# Minibinder replacements against a Jeotgalibacillus amino acid transporter

The target was a Jeotgalibacillus protein annotated as an amino acid transporter, possibly a single domain of it.

Target sequence: MNMDFKQCHEIRKLMTDFPAYWFMAGGWAIDLAIGRKTRDHHDIEIGVLRGNQQAVFSFFTDWSFRKVVRGEFHSWQGEQLALPVHELHGGYQGLNLEVLLNEHDQKDWIFRRDQLIRRPLEKSILHFGGIPCLAPEIVLLYKASKPRAKDEEDFENILPFLQTDQASWLNDALKIHKPDHHWINELKCFT

Starting minibinder, 64 residues: SIAEALEQLIELLAKLKKRGLDDVAPRFSEKLFRAISNGSPSDLEQALRFLIAEVEDELYDSKY

Predicted structure:
């Protein structure tokens, strides 16, 4: 077992019987796609589709969940959540898990920040090392809004690993979402 | 509901202005106009919900 991804495999085991799509997100998803741990990660972030939110509430029966509403934590008691609420925090015996509600329809993953930006679900959830992961180009699109130093590092590290259709999709999405973004020039070399 | 989504958006736009972030307001105004110009109530509520989420990202620095 690759010890770099021990925490990711612990989450995979936790999620074994989860009855819907789920996927690793954030910086762990980037490193899983590369195939090695490139830096320390302090948070465990997973995604589920918004339509499956009740499966989260039902599956994590002993966990304490909070929702984020306008930047503040509030208790989540299983009430149906709609946009803009999309971020959940679960805790159990010192374990912490962020659960991100992803927008979608029957066929597509839909970008929460602009519904014109879409990707077929079969291209949005990929598998690396036996772990379902949000596609790296989607993770990068989220990181592009206000990239921190570690987000710039993630972009540079994954860029040589993106396939042409992944790089082209991210380039097109950035042209809609952030048309002056500095990653667009770097993506041109890989499209 | 549409009414609830509109009330949320109005409150958020007021906060955006109060923080001096209204240099992005034309973008939100254009998206709001596009949402109102959609043809069905369910499409309008969905479009307003996406717009609310985008404005909240500007106000609260959401990661995802």
């Amino acid at each position: 077992m690759n010890m770099d991804f021990k925490q990711c495999h612990e989450i995979r085991k936790l999620m074994t019987d989860f009855p819907a799509y789920w996927f690793m997100a954030g910086g762990w998803a980037i490193d899983l796609a590369i195939g090695r741990k490139t830096r320390d990660h302090h948070d465990i972030e997973i995604g589920v589709l918004r339509g499956n939110q009740q499966a989260v509430f039902s599956f994590f029966t002993d966990w304490s969940f909070r929702k984020v509403v306008r930047g503040e934590f509030h208790s989540w008691q299983g009430e149906q959540l709609a946009l803009p609420v999309h971020e959940l925090h679960g805790g159990y015996q010192g374990l912490n898990l962020e659960v991100l509600l992803n927008e979608h329809d029957q066929k597509d993953w839909i970008f929460r920040r602009d519904q014109l930006i879409r990707r077929p679900l079969e291209k949005s959830i990929l598998h690396f090392g036996g772990i379902p992961c949000l596609a790296p180009e989607i993770v990068l699109l989220y990181k592009a809004s206000k990239p921190r130093a570690k987000d710039e590092e993630d972009f540079e590290n994954i860029l040589p690993f993106l396939q042409t259709d992944q790089a082209s999709w991210l380039n097109d999405a950035l042209k809609i979402h952030k048309p002056d973004h500095h990653w667009i020039n770097e993506l041109k070399c890989f499209t | 509901s549409i009414a609830e989504a509109l009330e949320q958006l109005i409150e958020l736009l007021a906060k955006l202005k109060k923080r001096g972030l209204d240099d992005v307001a034309p973008r939100f105004s254009e998206k709001l106009f596009r949402a109102i110009s959609n043809g069905s109530p369910s499409d309008l509520e969905q479009a307003l919900r996406f717009l609310i989420a985008e404005v909240e990202d500007e106000l609260y620095d959401s990661k995802y």

The target site consisted largely of loops, including residues L83, P84, R112, R113 and D114, with contributions from strands and helices. The binder met it mainly through helix 3 and the C-terminal tail. All structures and effects on binding were computed, and none was tested experimentally. Each trial made one replacement in the reference, meaning the best design up to that point.

## 1. Y64I

The binder's terminal Y64 lay against target A25, G26, L100 and Y142 and hydrogen-bonded to E45 and the G26 backbone. Judged against the reference, Y64I conferred no appreciable change in predicted binding and was not kept. Isoleucine retained only the packing with target L100 and Y142, suggesting that tyrosine's other contacts brought little net benefit.

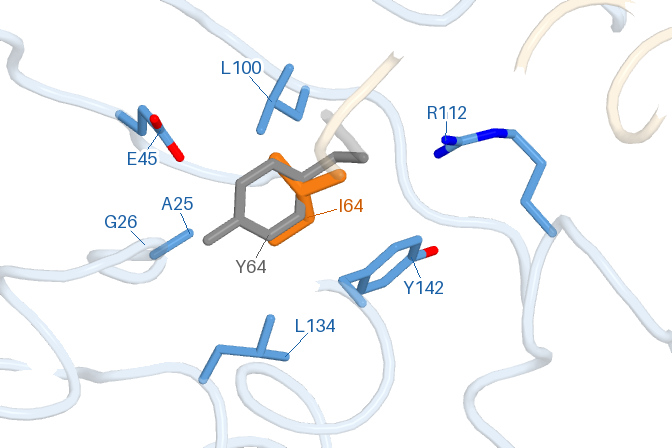
Y64I near target E45, L100 and Y142, with the old side chain gray, the new one orange and target residues blue. These views use one predicted model apiece and draw its polar contacts as dashes; the discussion ignores those that don't recur across predictions.

## 2. K63E

In the binder's tail, K63 formed salt bridges with target D43 and E45. Once K63E was made, the modeled interaction was about as strong as before, and the reference stood. Glutamate sat close to the like charge of target E45 but paired with R148, which may have offset the lost bridges.

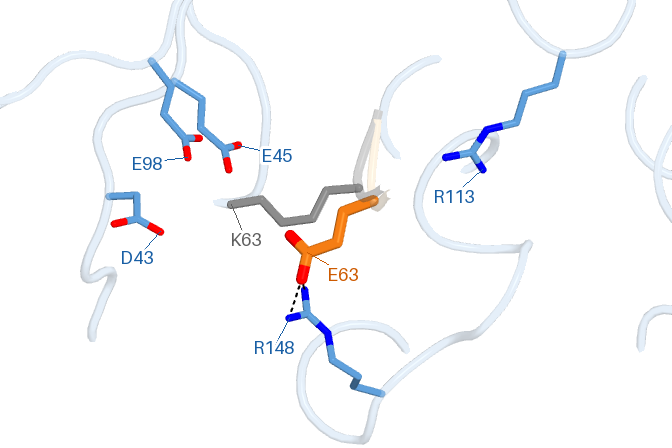
K63E with target D43, E45 and R148.

## 3. Y64Q

Glutamine replaced binder Y64, removing the ring that touched target A25, G26, L100 and Y142. With this replacement the binder was predicted to bind more strongly, and it became the reference. Q64 still contacted target L100 and Y142, and its backbone still hydrogen-bonded to R112. A smaller polar residue may suit this spot better than tyrosine or isoleucine, although the contacts alone did not explain the gain.

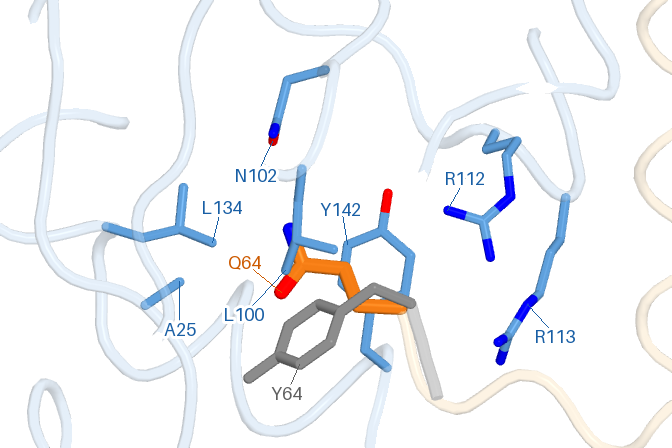
Y64Q with target L100, R112 and Y142.

## 4. K31R

On binder helix 2, K31 made a salt bridge with target D114 and a hydrogen bond to the R113 backbone. K31R left predicted affinity essentially unaltered and was not adopted. Arginine only grazed both target residues, so the lysine's contacts were probably not decisive.

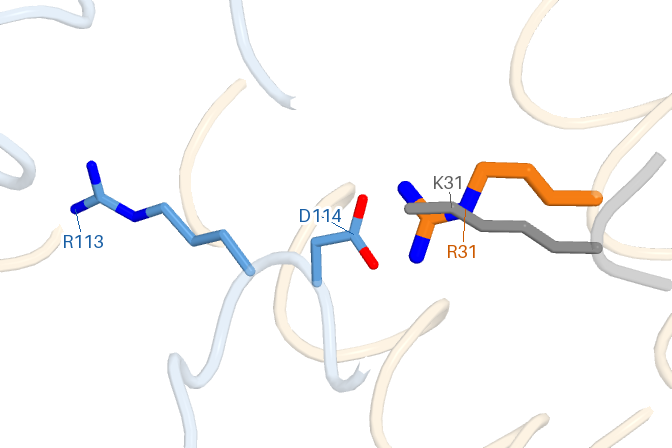
K31R beside target R113 and D114.

## 5. F50I

On binder helix 3, F50 nestled among target L83, E103, I110, R112 and Q115. F50I came out far behind the reference in the predictions and was dropped. No reliable bound arrangement emerged, so new contacts could not be assigned. A short, branched side chain plausibly failed to fill the space occupied by the flat ring.

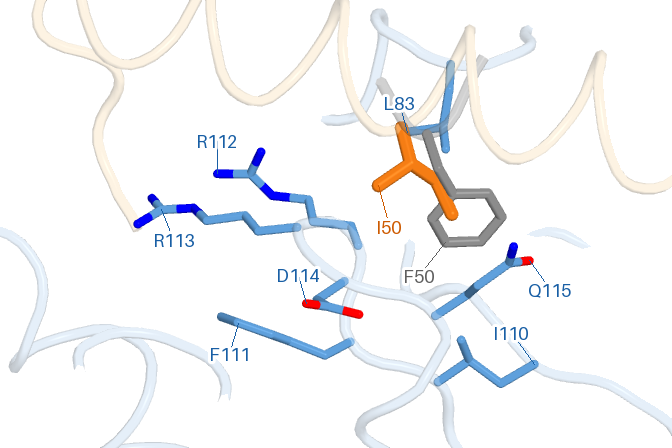
F50I with target L83, I110, R112 and Q115.

## 6. I52L

Binder I52, on helix 3, rested on target P84. The binder with I52L was expected to bind about as avidly as the reference, which stayed in place. Leucine also rested on target P84, suggesting that either aliphatic shape could cover the proline.

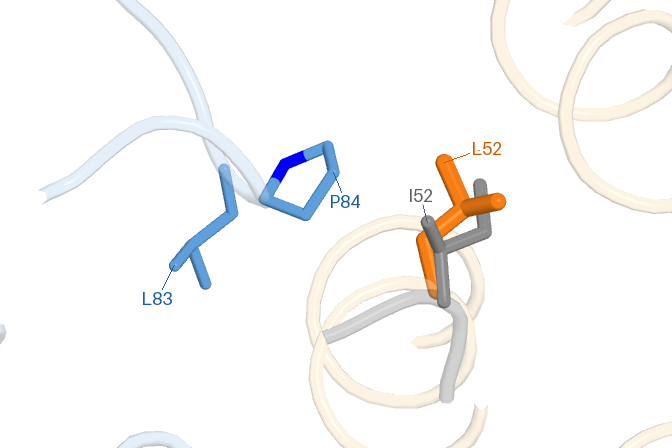
I52L beside target L83 and P84.

## 7. R49M

Binder R49, on helix 3, leaned on target L83 and hydrogen-bonded to its backbone. Judged against the reference, R49M conferred improved predicted binding and was carried forward with Y64Q. Methionine kept the packing without the hydrogen bond. A nonpolar chain probably suited the leucine better, since it avoided the cost of drawing a charge partly out of water.

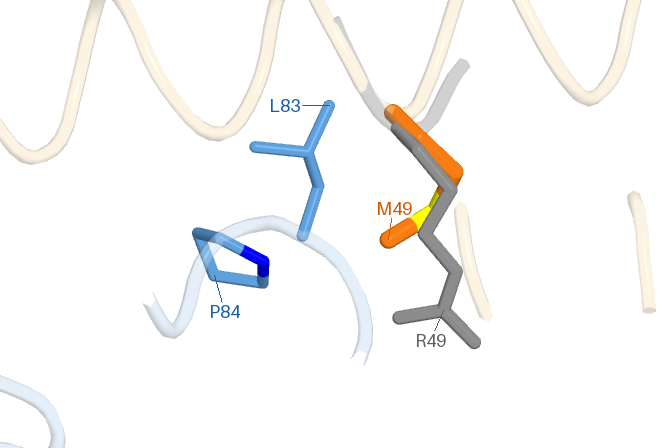
R49M beside target L83 and P84.

## 8. F50M

Methionine replaced binder F50, whose ring contacted target L83, E103, I110, R112 and Q115. Once F50M was made, the modeled interaction was severely undermined, and phenylalanine was retained. The binder could not be placed with confidence. Together with F50I, this suggested that hydrophobicity alone was insufficient here.

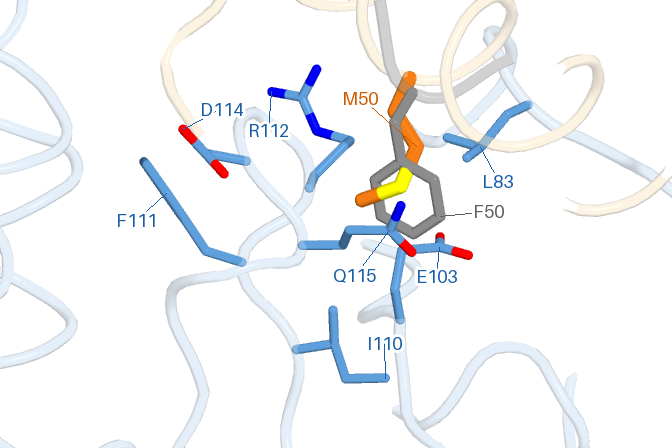
F50M with target L83, E103, I110 and R112.

## 9. E54Y

Binder E54, on helix 3, lay against target R113 without forming a salt bridge. With E54Y, the binder was predicted to bind about as strongly, and the reference was unchanged. Tyrosine also lay against target R113. Elsewhere, binder R34 gained a salt bridge with target D114, without evident net benefit.

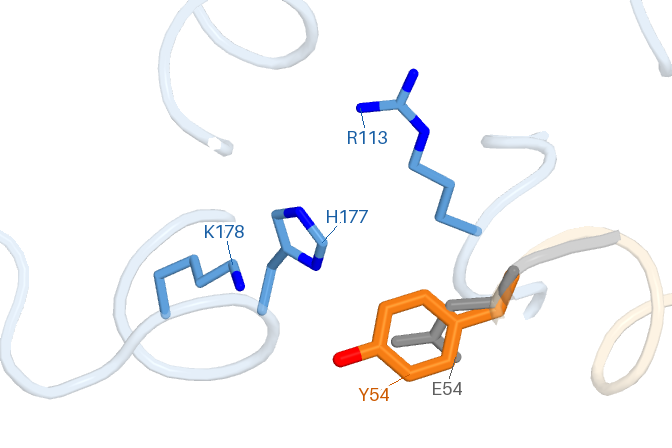
E54Y with target R113, H177 and K178.

## 10. E54D

Aspartate shortened binder E54, which touched target R113, while preserving its charge. E54D increased predicted affinity and joined Y64Q+R49M in the reference. D54 kept the packing and added a salt bridge to target R113. Binder E58 also gained a bridge to that arginine while losing one to target K146. The shorter acid probably positioned its charge better, a pairing that neutral tyrosine could not offer.

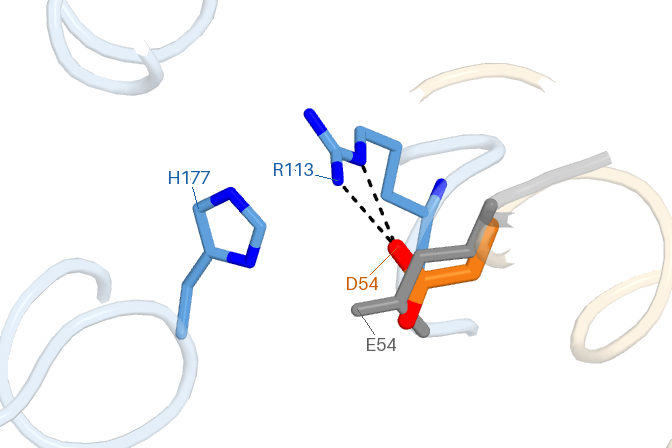
E54D beside target R113 and H177.

## 11. F50H

Histidine took the place of binder F50 amid target L83, E103, I110, R112 and Q115. F50H came out roughly level with the reference in the predictions and was not kept. Histidine lost contact with target I110 but retained the other packing and hydrogen-bonded to the F111 and R112 backbones. A flat aromatic ring thus seemed the important feature, with the new bonds perhaps compensating for reduced packing.

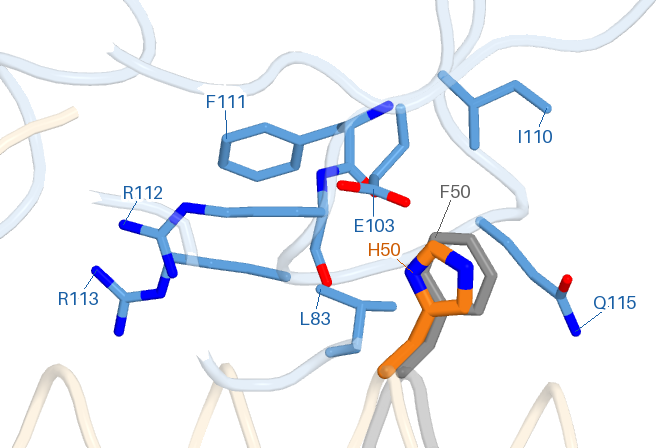
F50H with target L83, I110, F111 and R112.

## 12. A53S

Binder A53, on helix 3, fitted against target P84 and R112. The binder with A53S was expected to bind about as avidly as the reference, so alanine stayed. Serine still touched target P84 and hydrogen-bonded to the side chain and backbone of R112. Those bonds may only have repaid the cost of stripping water from the hydroxyl.

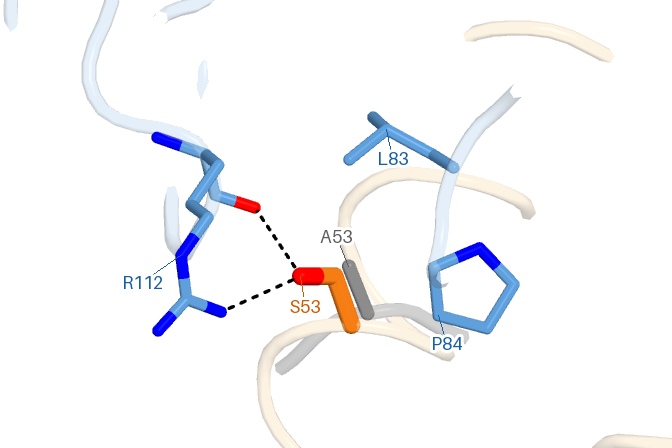
A53S with target L83, P84 and R112.

## 13. Q8E

On binder helix 1, Q8 scarcely reached target P84. Judged against the reference, Q8E conferred no clear change in computed binding and was set aside. Both E8 and binder E11 formed salt bridges with target R70, but water probably screened these pairs at the edge of the interface.

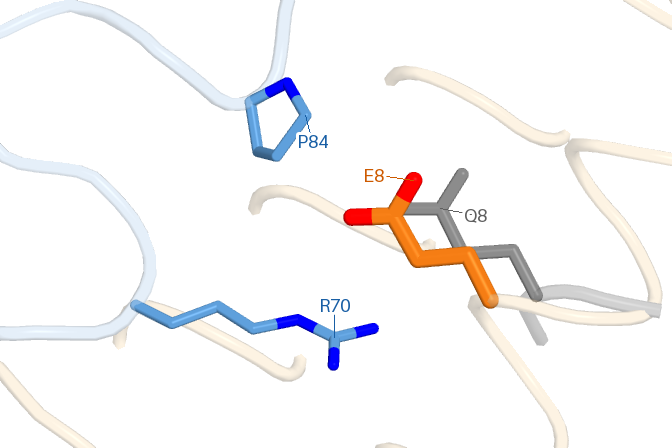
Q8E beside target R70 and P84.

## 14. S62H

In the binder's tail, S62 made only glancing contact with target H86 and R112. Once S62H was made, the modeled interaction was preserved at about the same strength, and the reference stood. Histidine packed against target H86 and hydrogen-bonded to it. Why these added contacts brought no gain was unclear.

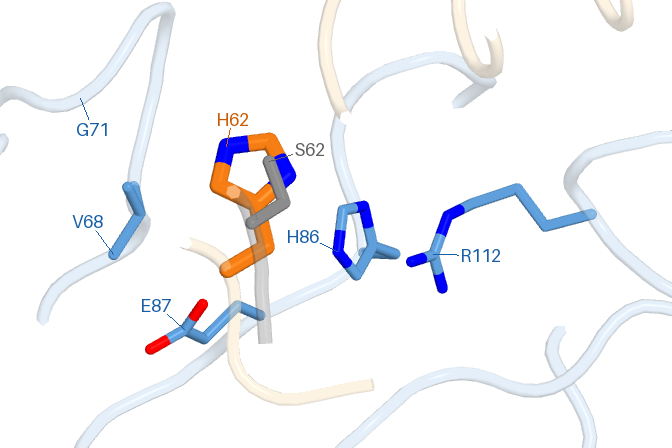
S62H with target H86, E87 and R112.

## 15. D61N

Binder D61, also in the tail, formed a salt bridge with target K146. With D61N, the binder was predicted to bind about as strongly, and aspartate was retained. Neutral asparagine hardly reached the lysine, implying that this bridge contributed little overall.

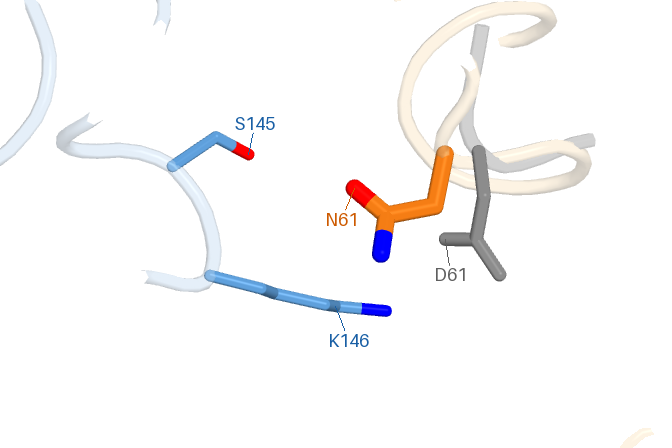
D61N beside target S145 and K146.

## 16. E56Q

Binder E56, on helix 3, sat against target P84. E56Q did not appreciably alter predicted affinity and was not adopted. Glutamine kept that contact and also reached target R70, suggesting that this position did not need a charge.

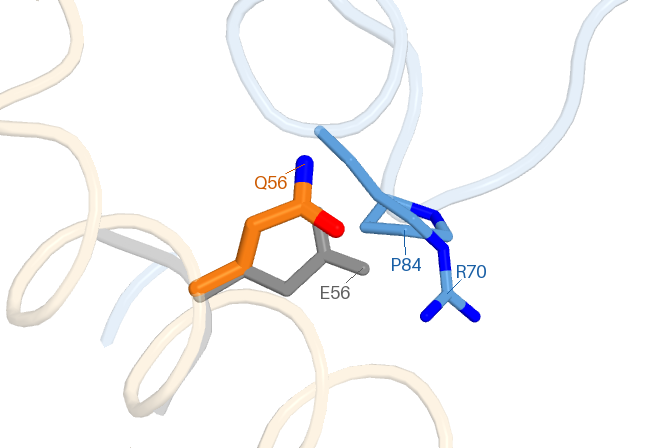
E56Q beside target R70 and P84.

## The final design and what the target favored

The best design carried R49M+E54D+Y64Q. Its predicted binding was far better than that of the starting design, and its interface was modeled with confidence.

Final sequence: SIAEALEQLIELLAKLKKRGLDDVAPRFSEKLFRAISNGSPSDLEQALMFLIADVEDELYDSKQ

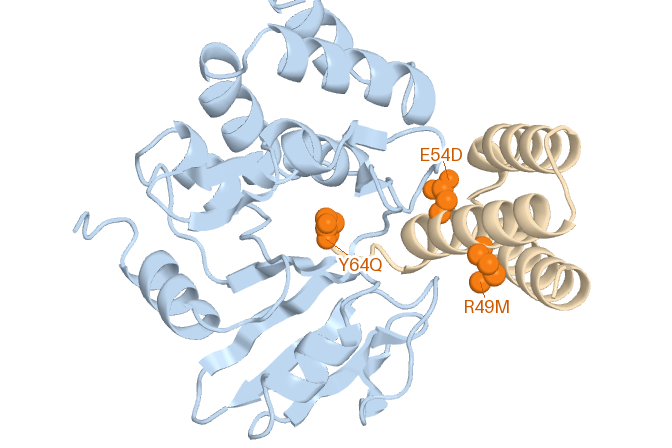
The final complex, with the target pale blue, the binder pale orange and side chains that differ from the start as orange spheres.

The predictions favored an interface built on binder helix 3, with a flat aromatic ring at position 50 between target L83 and R112. Phenylalanine and histidine both served. Nearby, they favored nonpolar methionine at binder position 49 against target L83, and accepted isoleucine or leucine at 52 and small alanine or serine at 53 against target P84.

Acidic binder residues complemented the target's arginines. Aspartate was preferred at position 54, where it joined binder D57 and E58 around target R113, although those two positions were never varied. At binder position 64, glutamine was favored over tyrosine or isoleucine against target L100 and Y142.

Extra polar contacts from binder positions 8, 53 and 62 brought no predicted advantage, and the original charges at 56, 61 and 63 appeared individually dispensable. What the predictions most clearly disfavored was exchanging the ring at binder position 50 for a nonaromatic side chain, even a hydrophobic one.